# A nanobody against a Chloroflexota CoA-binding protein

The starting design is a 117-residue nanobody that sits along the N-terminal helix of its target, a CoA-binding protein from a Chloroflexota bacterium. All structures and binding effects here are computed predictions, not experimental measurements.

Target: MSTLGVILQDLARDFLAQKRIAIVGVTRDEKGWGRTLYDEFKKRGYDTYAINPARALPKIQCYGSLRELPMKPDGVLLAVPPNVTDQVVREIAELGIPRVWMHRSGGAGAVSEAAIQFCREKNIAVVYGVCPFMYLQPQGFGHKLHYTFAKWFGALPQGA

Starting design: EVQLVESGGGLVQPGGSLRLSCVGSGRTFSNYFMGWYRQAPGQEPEFLARITNSGYTFYADSVKGRFTISRDLAKSTVYLQMDYLKPEDTAVYYCNAISPTTLEEAWGQGTQVTVSS

Backbone model:
């Protein structure tokens, strides 16, 4: 119902008002969603951690898991497939991290119904079904963001 | 279950001020997003202000700069300070609580605010 959509917008605004964000799914693909999100959050002044099990990304420091972070993040942004989301939310709960955002750019994205239910049971606030760029304050790169979204959405299968 | 009771409504002249209070009972108050809505006769309910459980606030454009939401966690109370009131602010004002994890909502019964010369 429309009430759920309004609540998710409020949760998104609260998430983006935090300072320390970890992004899971930052890969070597500099044009992938994980890297795009990492770069944008860094540019906007967030204390941003990149998570990749390989621990090796060109041009950025990354960590192998949330457990390796020097400080507990205020929220975790998931740019991974749903089966990975299922695994990571358990780690999020164990570490006492209060907020998760399951990113969606096409198809299911990072969204897993089982993970949403798990988060509710563990008192973790969940944002899903909306894109962080819809709520981030426009900067002098609005054309760049529009181009990025159009490029990736245009390249993805419809109906996914 | 959280229960909410609003107070502080009344009759005020244009340009005047009122402070509404919303007292919550029951579950942990600090874990909720708190908000204010209003409804004038024959109109749809209107969102006014929200304070999240982390203390982040945001407002509808129609009241930004005139209304201020705040809370006192020790008293389980959320406030709406309303300044520079106008006749179009006349409405029943409702307090709302939303759990950010379960998404359950609670509403108060409302308090009447009438702005009239």
């Amino acid at each position: 119902m429309s009430t759920l959509g309004v609540i998710l917008q409020d949760l998104a605004r609260d998430f983006l008002a935090q300072k320390r964000i970890a992004i899971v799914g930052v890969t070597r693909d500099e044009k992938g969603w994980g890297r795009t999100l990492y770069d944008e959050f860094k540019k906007r002044g967030y204390d941003t951690y990149a998570i990749n099990p390989a621990r090796a990304l060109p041009k950025i420091q990354c960590y192998g898991s949330l457990r390796e972070l020097p400080m507990k993040p205020d929220g975790v942004l998931l740019a991974v497939p749903p089966n990975v989301t299922d695994q990571v939310v358990r780690e999020i709960a164990e570490l006492g991290i209060p907020r998760v955002w399951m990113h969606r750019s096409g198809g299911a994205g990072a969204v897993s119904e089982a993970a949403i239910q798990f988060c509710r049971e563990k008192n973790i606030a969940v944002v899903y079904g909306v894109c962080p760029f819809m709520y981030l304050q426009p900067q002098g790169f609005g054309h760049k963001l529009h181009y990025t979204f159009a490029k990736w959405f245009g390249a993805l299968p419809q109906g996914a | 279950e959280v229960q909410l009771v609003e107070s502080g409504g009344g009759l005020v002249q244009p340009g005047g001020s009122l402070r509404l209070s919303c007292v919550g009972s029951g579950r942990t108050f600090s874990n909720y997003f708190m908000g204010w809505y209003r409804q004038a006769p024959g109109q749809e309910p209107e969102f006014l202000a929200r304070i999240t459980n982390s203390g982040y606030t945001f407002y509808a454009d129609s009241v930004k700069g005139r209304f201020t939401i705040s809370r006192d966690l020790a008293k389980s109370t959320v406030y709406l300070q309303m300044d520079y009131l106008k006749p179009e602010d006349t409405a029943v004002y409702y307090c709302n609580a939303i759990s950010p994890t379960t998404l359950e909502e609670a509403w108060g019964q409302g308090t009447q605010v009438t702005v009239s010369s």

Numbering is sequential along each chain, with no antibody scheme. In the binder's CDR2, Arg50 forms a salt bridge with target Asp10, Thr52 and Ser54 hydrogen-bond to target Asp14, and Tyr56 and Phe58 lie against target Arg13. Phe33 of CDR1 and Ile98 of CDR3 rest on the same helix, while binder Thr101 reaches a target loop at Asn123 and Ile124. Each variant is built on and compared with the template, the best design so far.

## Ser54Leu + Thr101Asp + Glu105Leu

The takeaway for Ser54Leu + Thr101Asp + Glu105Leu is that predicted binding deteriorates sharply. In the template, Ser54 hydrogen-bonds to target Asp14 and Gln18, Thr101 meets the target loop, and Glu105 grazes target Ile7. The variant cannot be placed reliably. Leucine cannot make serine's hydrogen bonds, but any of the replacements could be responsible.

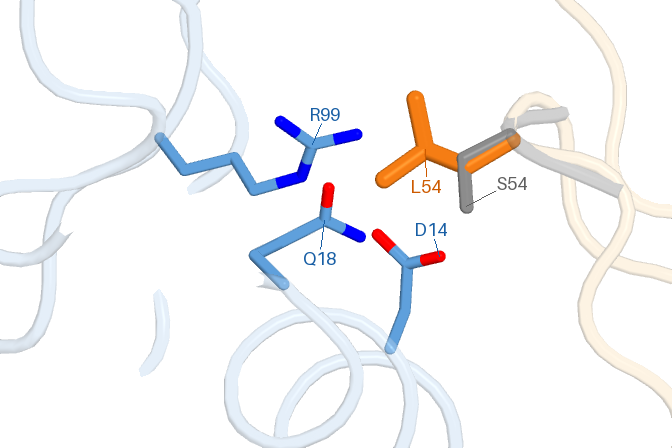
Ser54Leu overlaid on the template's pose, with the old side chain gray, the new one orange, and target Asp14, Gln18 and Arg99 blue. In every panel, a dashed line is a polar contact in that particular model; the text goes by what most predictions agree on, which may be fewer bonds.

## Leu103Met

Leu103Met seems to hurt predicted binding badly. Binder Leu103 only brushes target Leu4, Ile7, Leu11 and Arg120, yet with the more flexible methionine no dependable complex emerges. Such light contacts do not explain so large a loss.

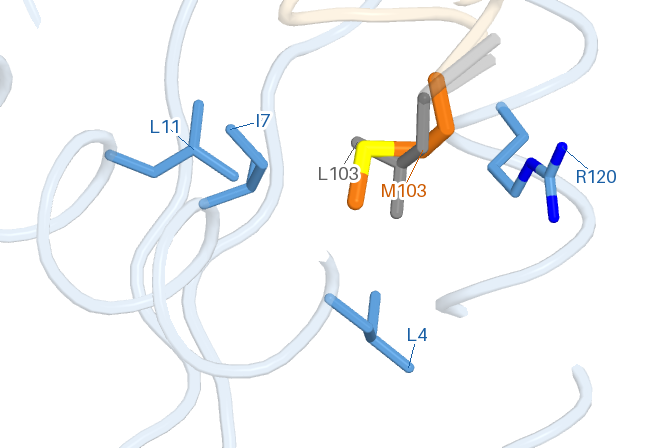
Leu103Met beside target Leu4, Ile7, Leu11 and Arg120.

## Asn31Arg + Asn53Asp + Tyr56Gly

The binder receives Asn31Arg + Asn53Asp + Tyr56Gly, and the predicted outcome is a decline in binding. Glycine gives up the tyrosine's packing against target Arg13 and Ala17, and Asp53 puts a negative charge near target Asp14. Position 31 has no stable contact either way.

Binder Arg50 gains packing against target Asp10, but the hydrogen bonds from Thr52 to target Asp14 and from Ser54 to target Gln18 disappear. Repulsion and lost packing may both contribute.

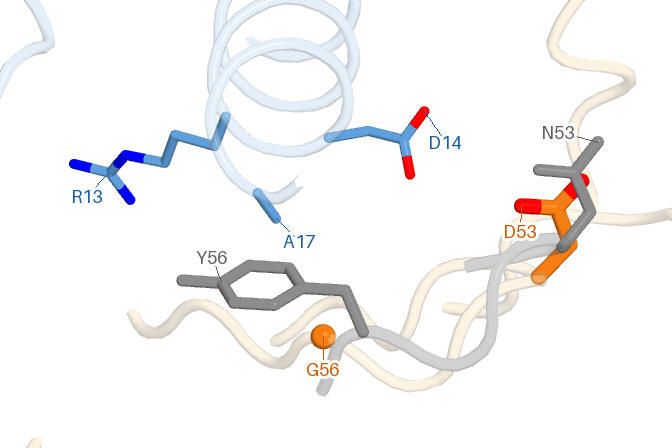
Tyr56Gly and Asn53Asp with target Arg13, Asp14 and Ala17.

## Ser54Lys + Pro100Trp + Glu105Tyr

Carrying Ser54Lys + Pro100Trp + Glu105Tyr, the nanobody is expected to bind far more weakly than the template. Pro100 originally skims target Leu11, Ala125 and Val126, and Glu105 skims target Ile7. The variant has no trustworthy placement, perhaps because the larger side chains crowd the interface or because Ser54's hydrogen bonds are needed.

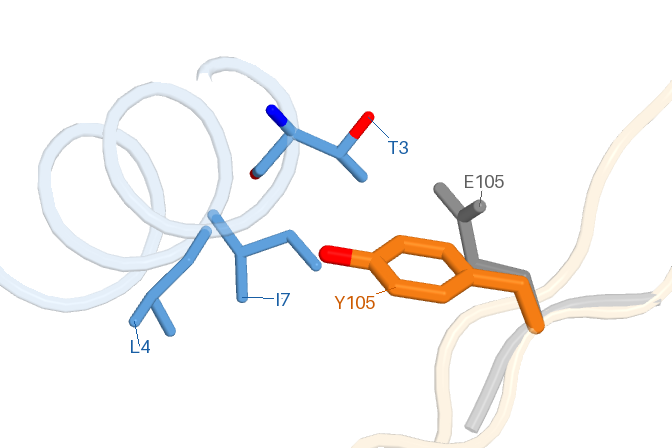
Glu105Tyr overlaid on the template's pose, near target Thr3, Leu4 and Ile7.

## Ser54Gly

For Ser54Gly, the upshot is that modelled binding deteriorates steeply. Glycine removes the hydroxyl facing target Asp14 and Gln18, and the binder's position becomes uncertain. This lone replacement suggests that those hydrogen bonds anchor CDR2, although added backbone flexibility could also matter.

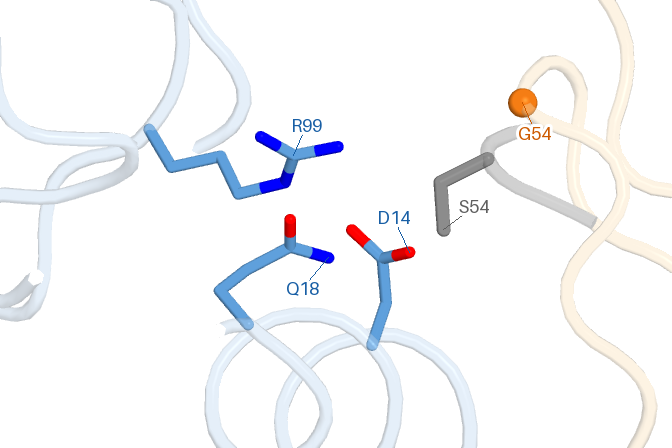
Ser54Gly with target Asp14, Gln18 and Arg99.

## Phe33Tyr + Tyr56Val + Ile98Val

Phe33Tyr + Tyr56Val + Ile98Val appears to help predicted binding. Tyr33 keeps the ring's contacts with target Asp10, Leu11 and Asp14 and adds a hydrogen bond to that Asp14. Val56 retains target Ala17 but loses Arg13, and Val98 still meets target Ile7.

Binder Phe47 and Arg50 gain packing against target Val6 and Asp10, respectively. The smaller valines may let the binder settle closer, though no replacement can be credited alone. All three enter the template.

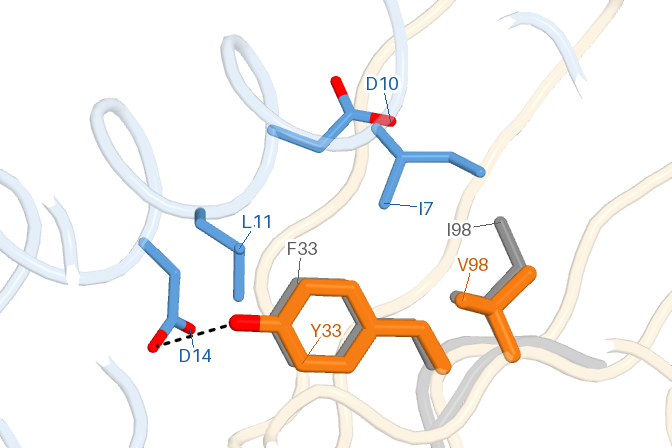
Phe33Tyr and Ile98Val with target Ile7, Asp10, Leu11 and Asp14.

## Phe58His

Phe58His is introduced, and the computed outcome for binding is an improvement. Histidine lies against target Asp10 and Arg13 as phenylalanine does, and also hydrogen-bonds to both. A ring able to donate and accept hydrogen bonds plausibly suits this charged patch better.

Binder Val56 gains packing against target Arg13 and Asp14, and Thr101 against target Ala125, while Tyr33 loses its hydrogen bond. His58 is carried forward.

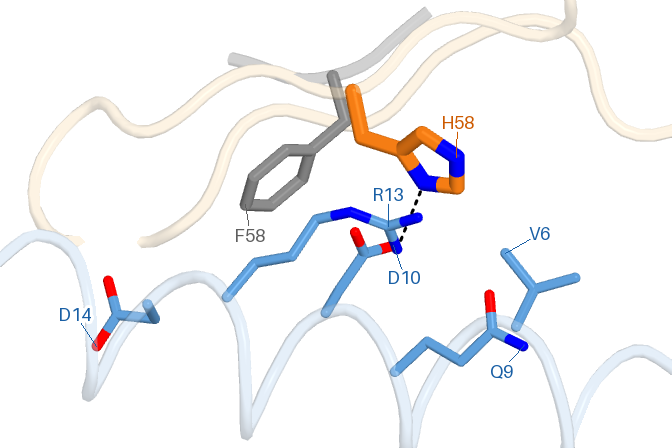
Phe58His among target Val6, Gln9, Asp10, Arg13 and Asp14.

## Arg50Gln

With Arg50Gln, the design is predicted to be a much weaker binder than the template. Arg50 both presses against target Asp10 and pairs with its charge. Glutamine is shorter and neutral, and no convincing complex is found, which suggests that the salt bridge is a key anchor.

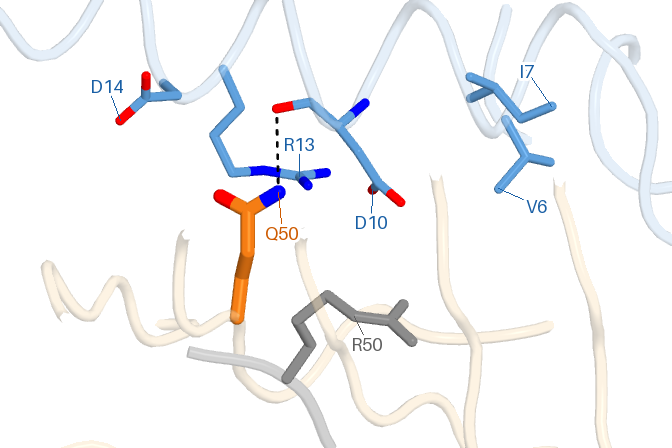
Arg50Gln with target Asp10 and its neighbours Val6, Ile7, Arg13 and Asp14.

## Ser54Lys + Val98Leu + Thr101Trp

The takeaway for Ser54Lys + Val98Leu + Thr101Trp is a large drop in predicted binding. In the template, Val98 sits on target Ile7 and Thr101 on target Asn123, Ile124 and Ala125. The variant's contacts cannot be assigned with confidence. Extra CDR3 bulk may fit poorly, but losing Ser54 could be enough.

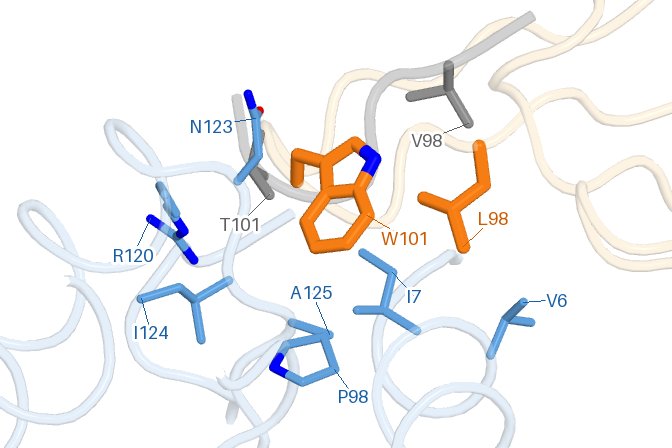
Thr101Trp and Val98Leu with target residues including Ile7, Asn123, Ile124 and Ala125.

## Asn31Arg + Thr57Leu + Thr101Val

Asn31Arg + Thr57Leu + Thr101Val seems to benefit modelled binding. Binder positions 31 and 57 make no lasting target contact before or after. Position 101 keeps target Asn123 and trades Ile124 and Ala125 for Arg120. Valine, with a methyl in place of threonine's hydroxyl, may suit the nonpolar stretch of that arginine, but the other replacements could act indirectly. This variant becomes the template.

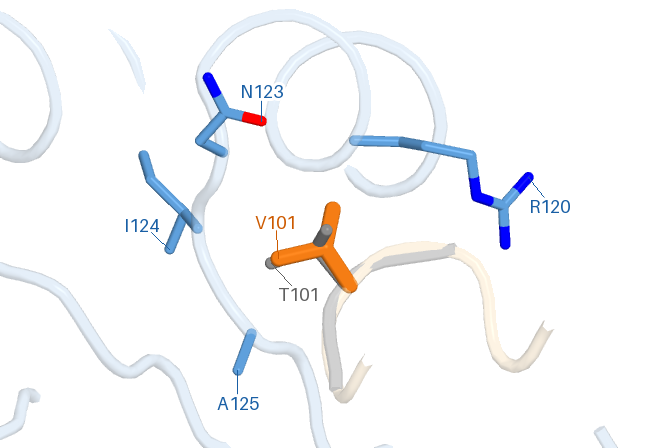
Thr101Val beside target Arg120, Asn123, Ile124 and Ala125.

## Ser54Pro

The binder takes Ser54Pro, and the result is a severe decline in predicted binding. Proline offers no hydrogen-bond donor to target Asp14 or Gln18 and restricts the loop's backbone. The binder finds no well-defined position, again consistent with a need for serine's polar contacts.

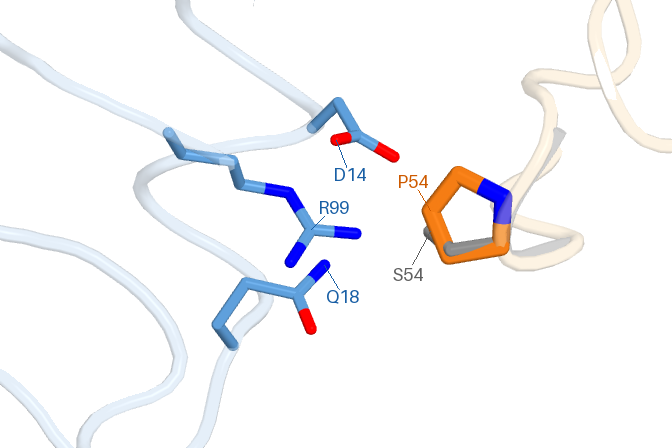
Ser54Pro overlaid on the template's pose, with target Asp14, Gln18 and Arg99.

## Tyr33Asp + Arg50Gln + Val56Thr

Carrying Tyr33Asp + Arg50Gln + Val56Thr, the binder is expected to be far weaker than the template. No reliable complex remains. In the old arrangement, Asp33 would put a negative charge where a ring covers target Asp10, Leu11 and Asp14, and Thr56 would bring a hydroxyl to target Arg13, Asp14 and Ala17. Arg50Gln is already very damaging alone, so their share is unknown.

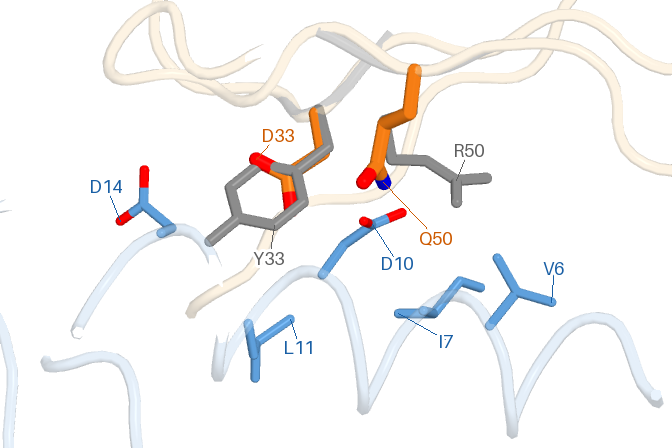
Tyr33Asp and Arg50Gln overlaid on the template's pose, near target Asp10, Leu11 and Asp14.

## Val56Ser + Leu103Arg + Glu105Gln

For Val56Ser + Leu103Arg + Glu105Gln, the upshot is that computed binding deteriorates greatly. Ser56 only grazes target Asp14 and Ala17. Leu103, which in this template rests on target Leu11, gives way to an arginine that lies against target Ile7 and Tyr128 and hydrogen-bonds to the backbone of target Val126. Gln105 keeps target Ile7 but loses glutamate's hydrogen bond to target Thr3.

Binder Tyr33 regains its bond to target Asp14, while His58 loses its bond to target Arg13. The new contacts apparently fail to offset those lost.

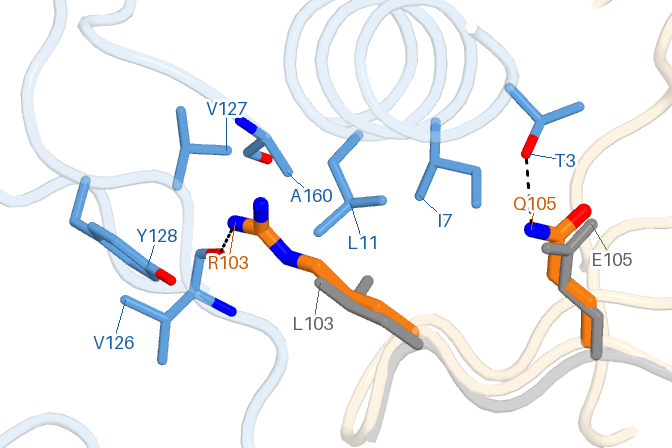
Leu103Arg and Glu105Gln with target residues including Thr3, Ile7, Leu11, Val126 and Tyr128.

## Thr52Arg + Ser54Gly + Val56Tyr

Thr52Arg + Ser54Gly + Val56Tyr appears very harmful to predicted binding. It removes the small hydroxyl side chains that hold target Asp14 and returns a large ring to valine's place on the helix. The variant cannot be positioned with confidence, and Ser54Gly alone might account for that.

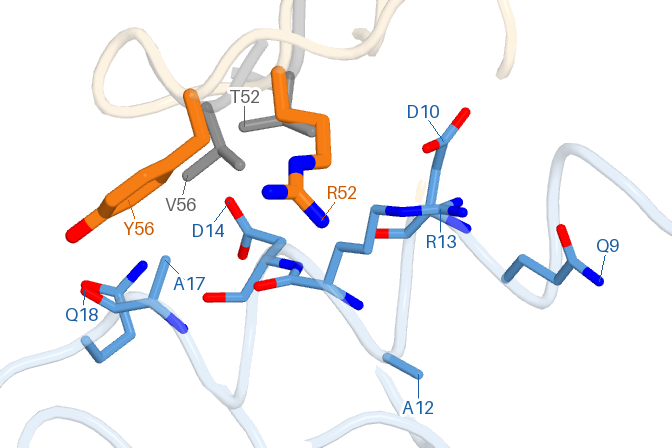
Thr52Arg and Val56Tyr overlaid on the template's pose, near target Asp10, Arg13, Asp14 and Ala17.

## Val56Pro

Val56Pro is made in the binder, and the modelled outcome is a decline in binding. Proline still touches target Ala17 but loses valine's packing against target Arg13 and Asp14. Reduced coverage of the helix is a likely cause.

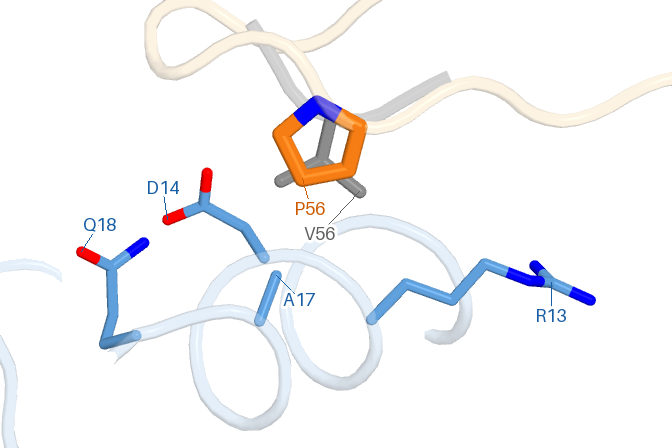
Val56Pro with target Arg13, Asp14, Ala17 and Gln18.

## Tyr33His

With Tyr33His, the nanobody is predicted to bind much more weakly than the template. Tyr33 spans target Asp10, Leu11 and Asp14, whereas the histidine variant has no dependable placement. Since phenylalanine also fits here, the site probably needs a larger, more hydrophobic ring than histidine's.

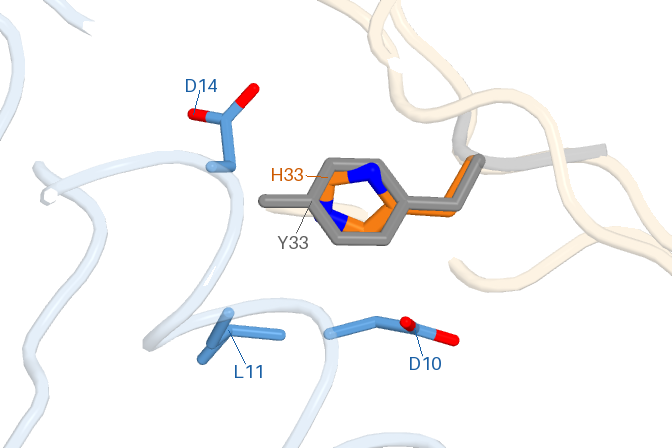
Tyr33His overlaid on the template's pose, with target Asp10, Leu11 and Asp14.

## Ser54Tyr + His58Tyr + Val101Ile

The takeaway for Ser54Tyr + His58Tyr + Val101Ile is that predicted binding falls sharply. Larger side chains replace the serine at target Asp14 and Gln18, the histidine at target Asp10 and Arg13, and the valine at target Arg120 and Asn123. No credible complex results. Crowding or lost hydrogen bonds could explain this, but the effects cannot be separated.

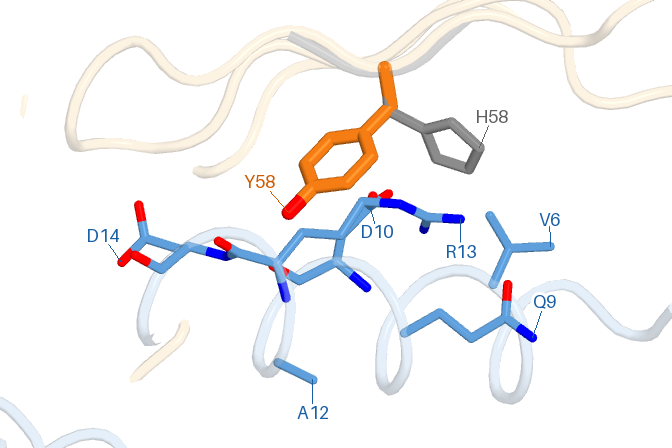
His58Tyr overlaid on the template's pose, near target Gln9, Asp10 and Arg13.

## The final design and what the target favors

The best design carries Asn31Arg + Phe33Tyr + Tyr56Val + Thr57Leu + Phe58His + Ile98Val + Thr101Val. Its predicted binding is far better than the starting design's, and its interface is modelled with confidence.

Final design: EVQLVESGGGLVQPGGSLRLSCVGSGRTFSRYYMGWYRQAPGQEPEFLARITNSGVLHYADSVKGRFTISRDLAKSTVYLQMDYLKPEDTAVYYCNAVSPVTLEEAWGQGTQVTVSS

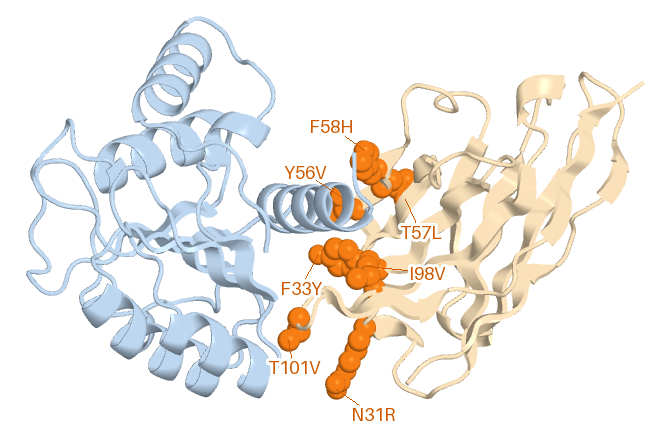
The final complex, with the target pale blue, the binder pale orange and side chains that differ from the start as orange spheres.

The predictions favor a binder that matches the polar face of the target helix: Arg50 pairing with target Asp10, His58 hydrogen-bonding to target Asp10 and Arg13, and the small hydroxyl residues Thr52 and Ser54 holding target Asp14, with Ser54 also reaching target Gln18.

Around this core, they favor tyrosine or phenylalanine at binder position 33 and compact nonpolar side chains at 56, 98 and 101, although each of those valines arrives alongside other replacements. Binder Leu103 covers target Leu11, Glu105 engages target Thr3 and Ile7, and framework Tyr37, Phe47 and Trp107 cover the start of the helix.

The predictions argue against replacing binder Ser54, neutralizing Arg50, or using histidine at 33, proline at 56 or methionine at 103. Less certainly, they disfavor acidic side chains near target Asp10 and Asp14, and added bulk in CDR3.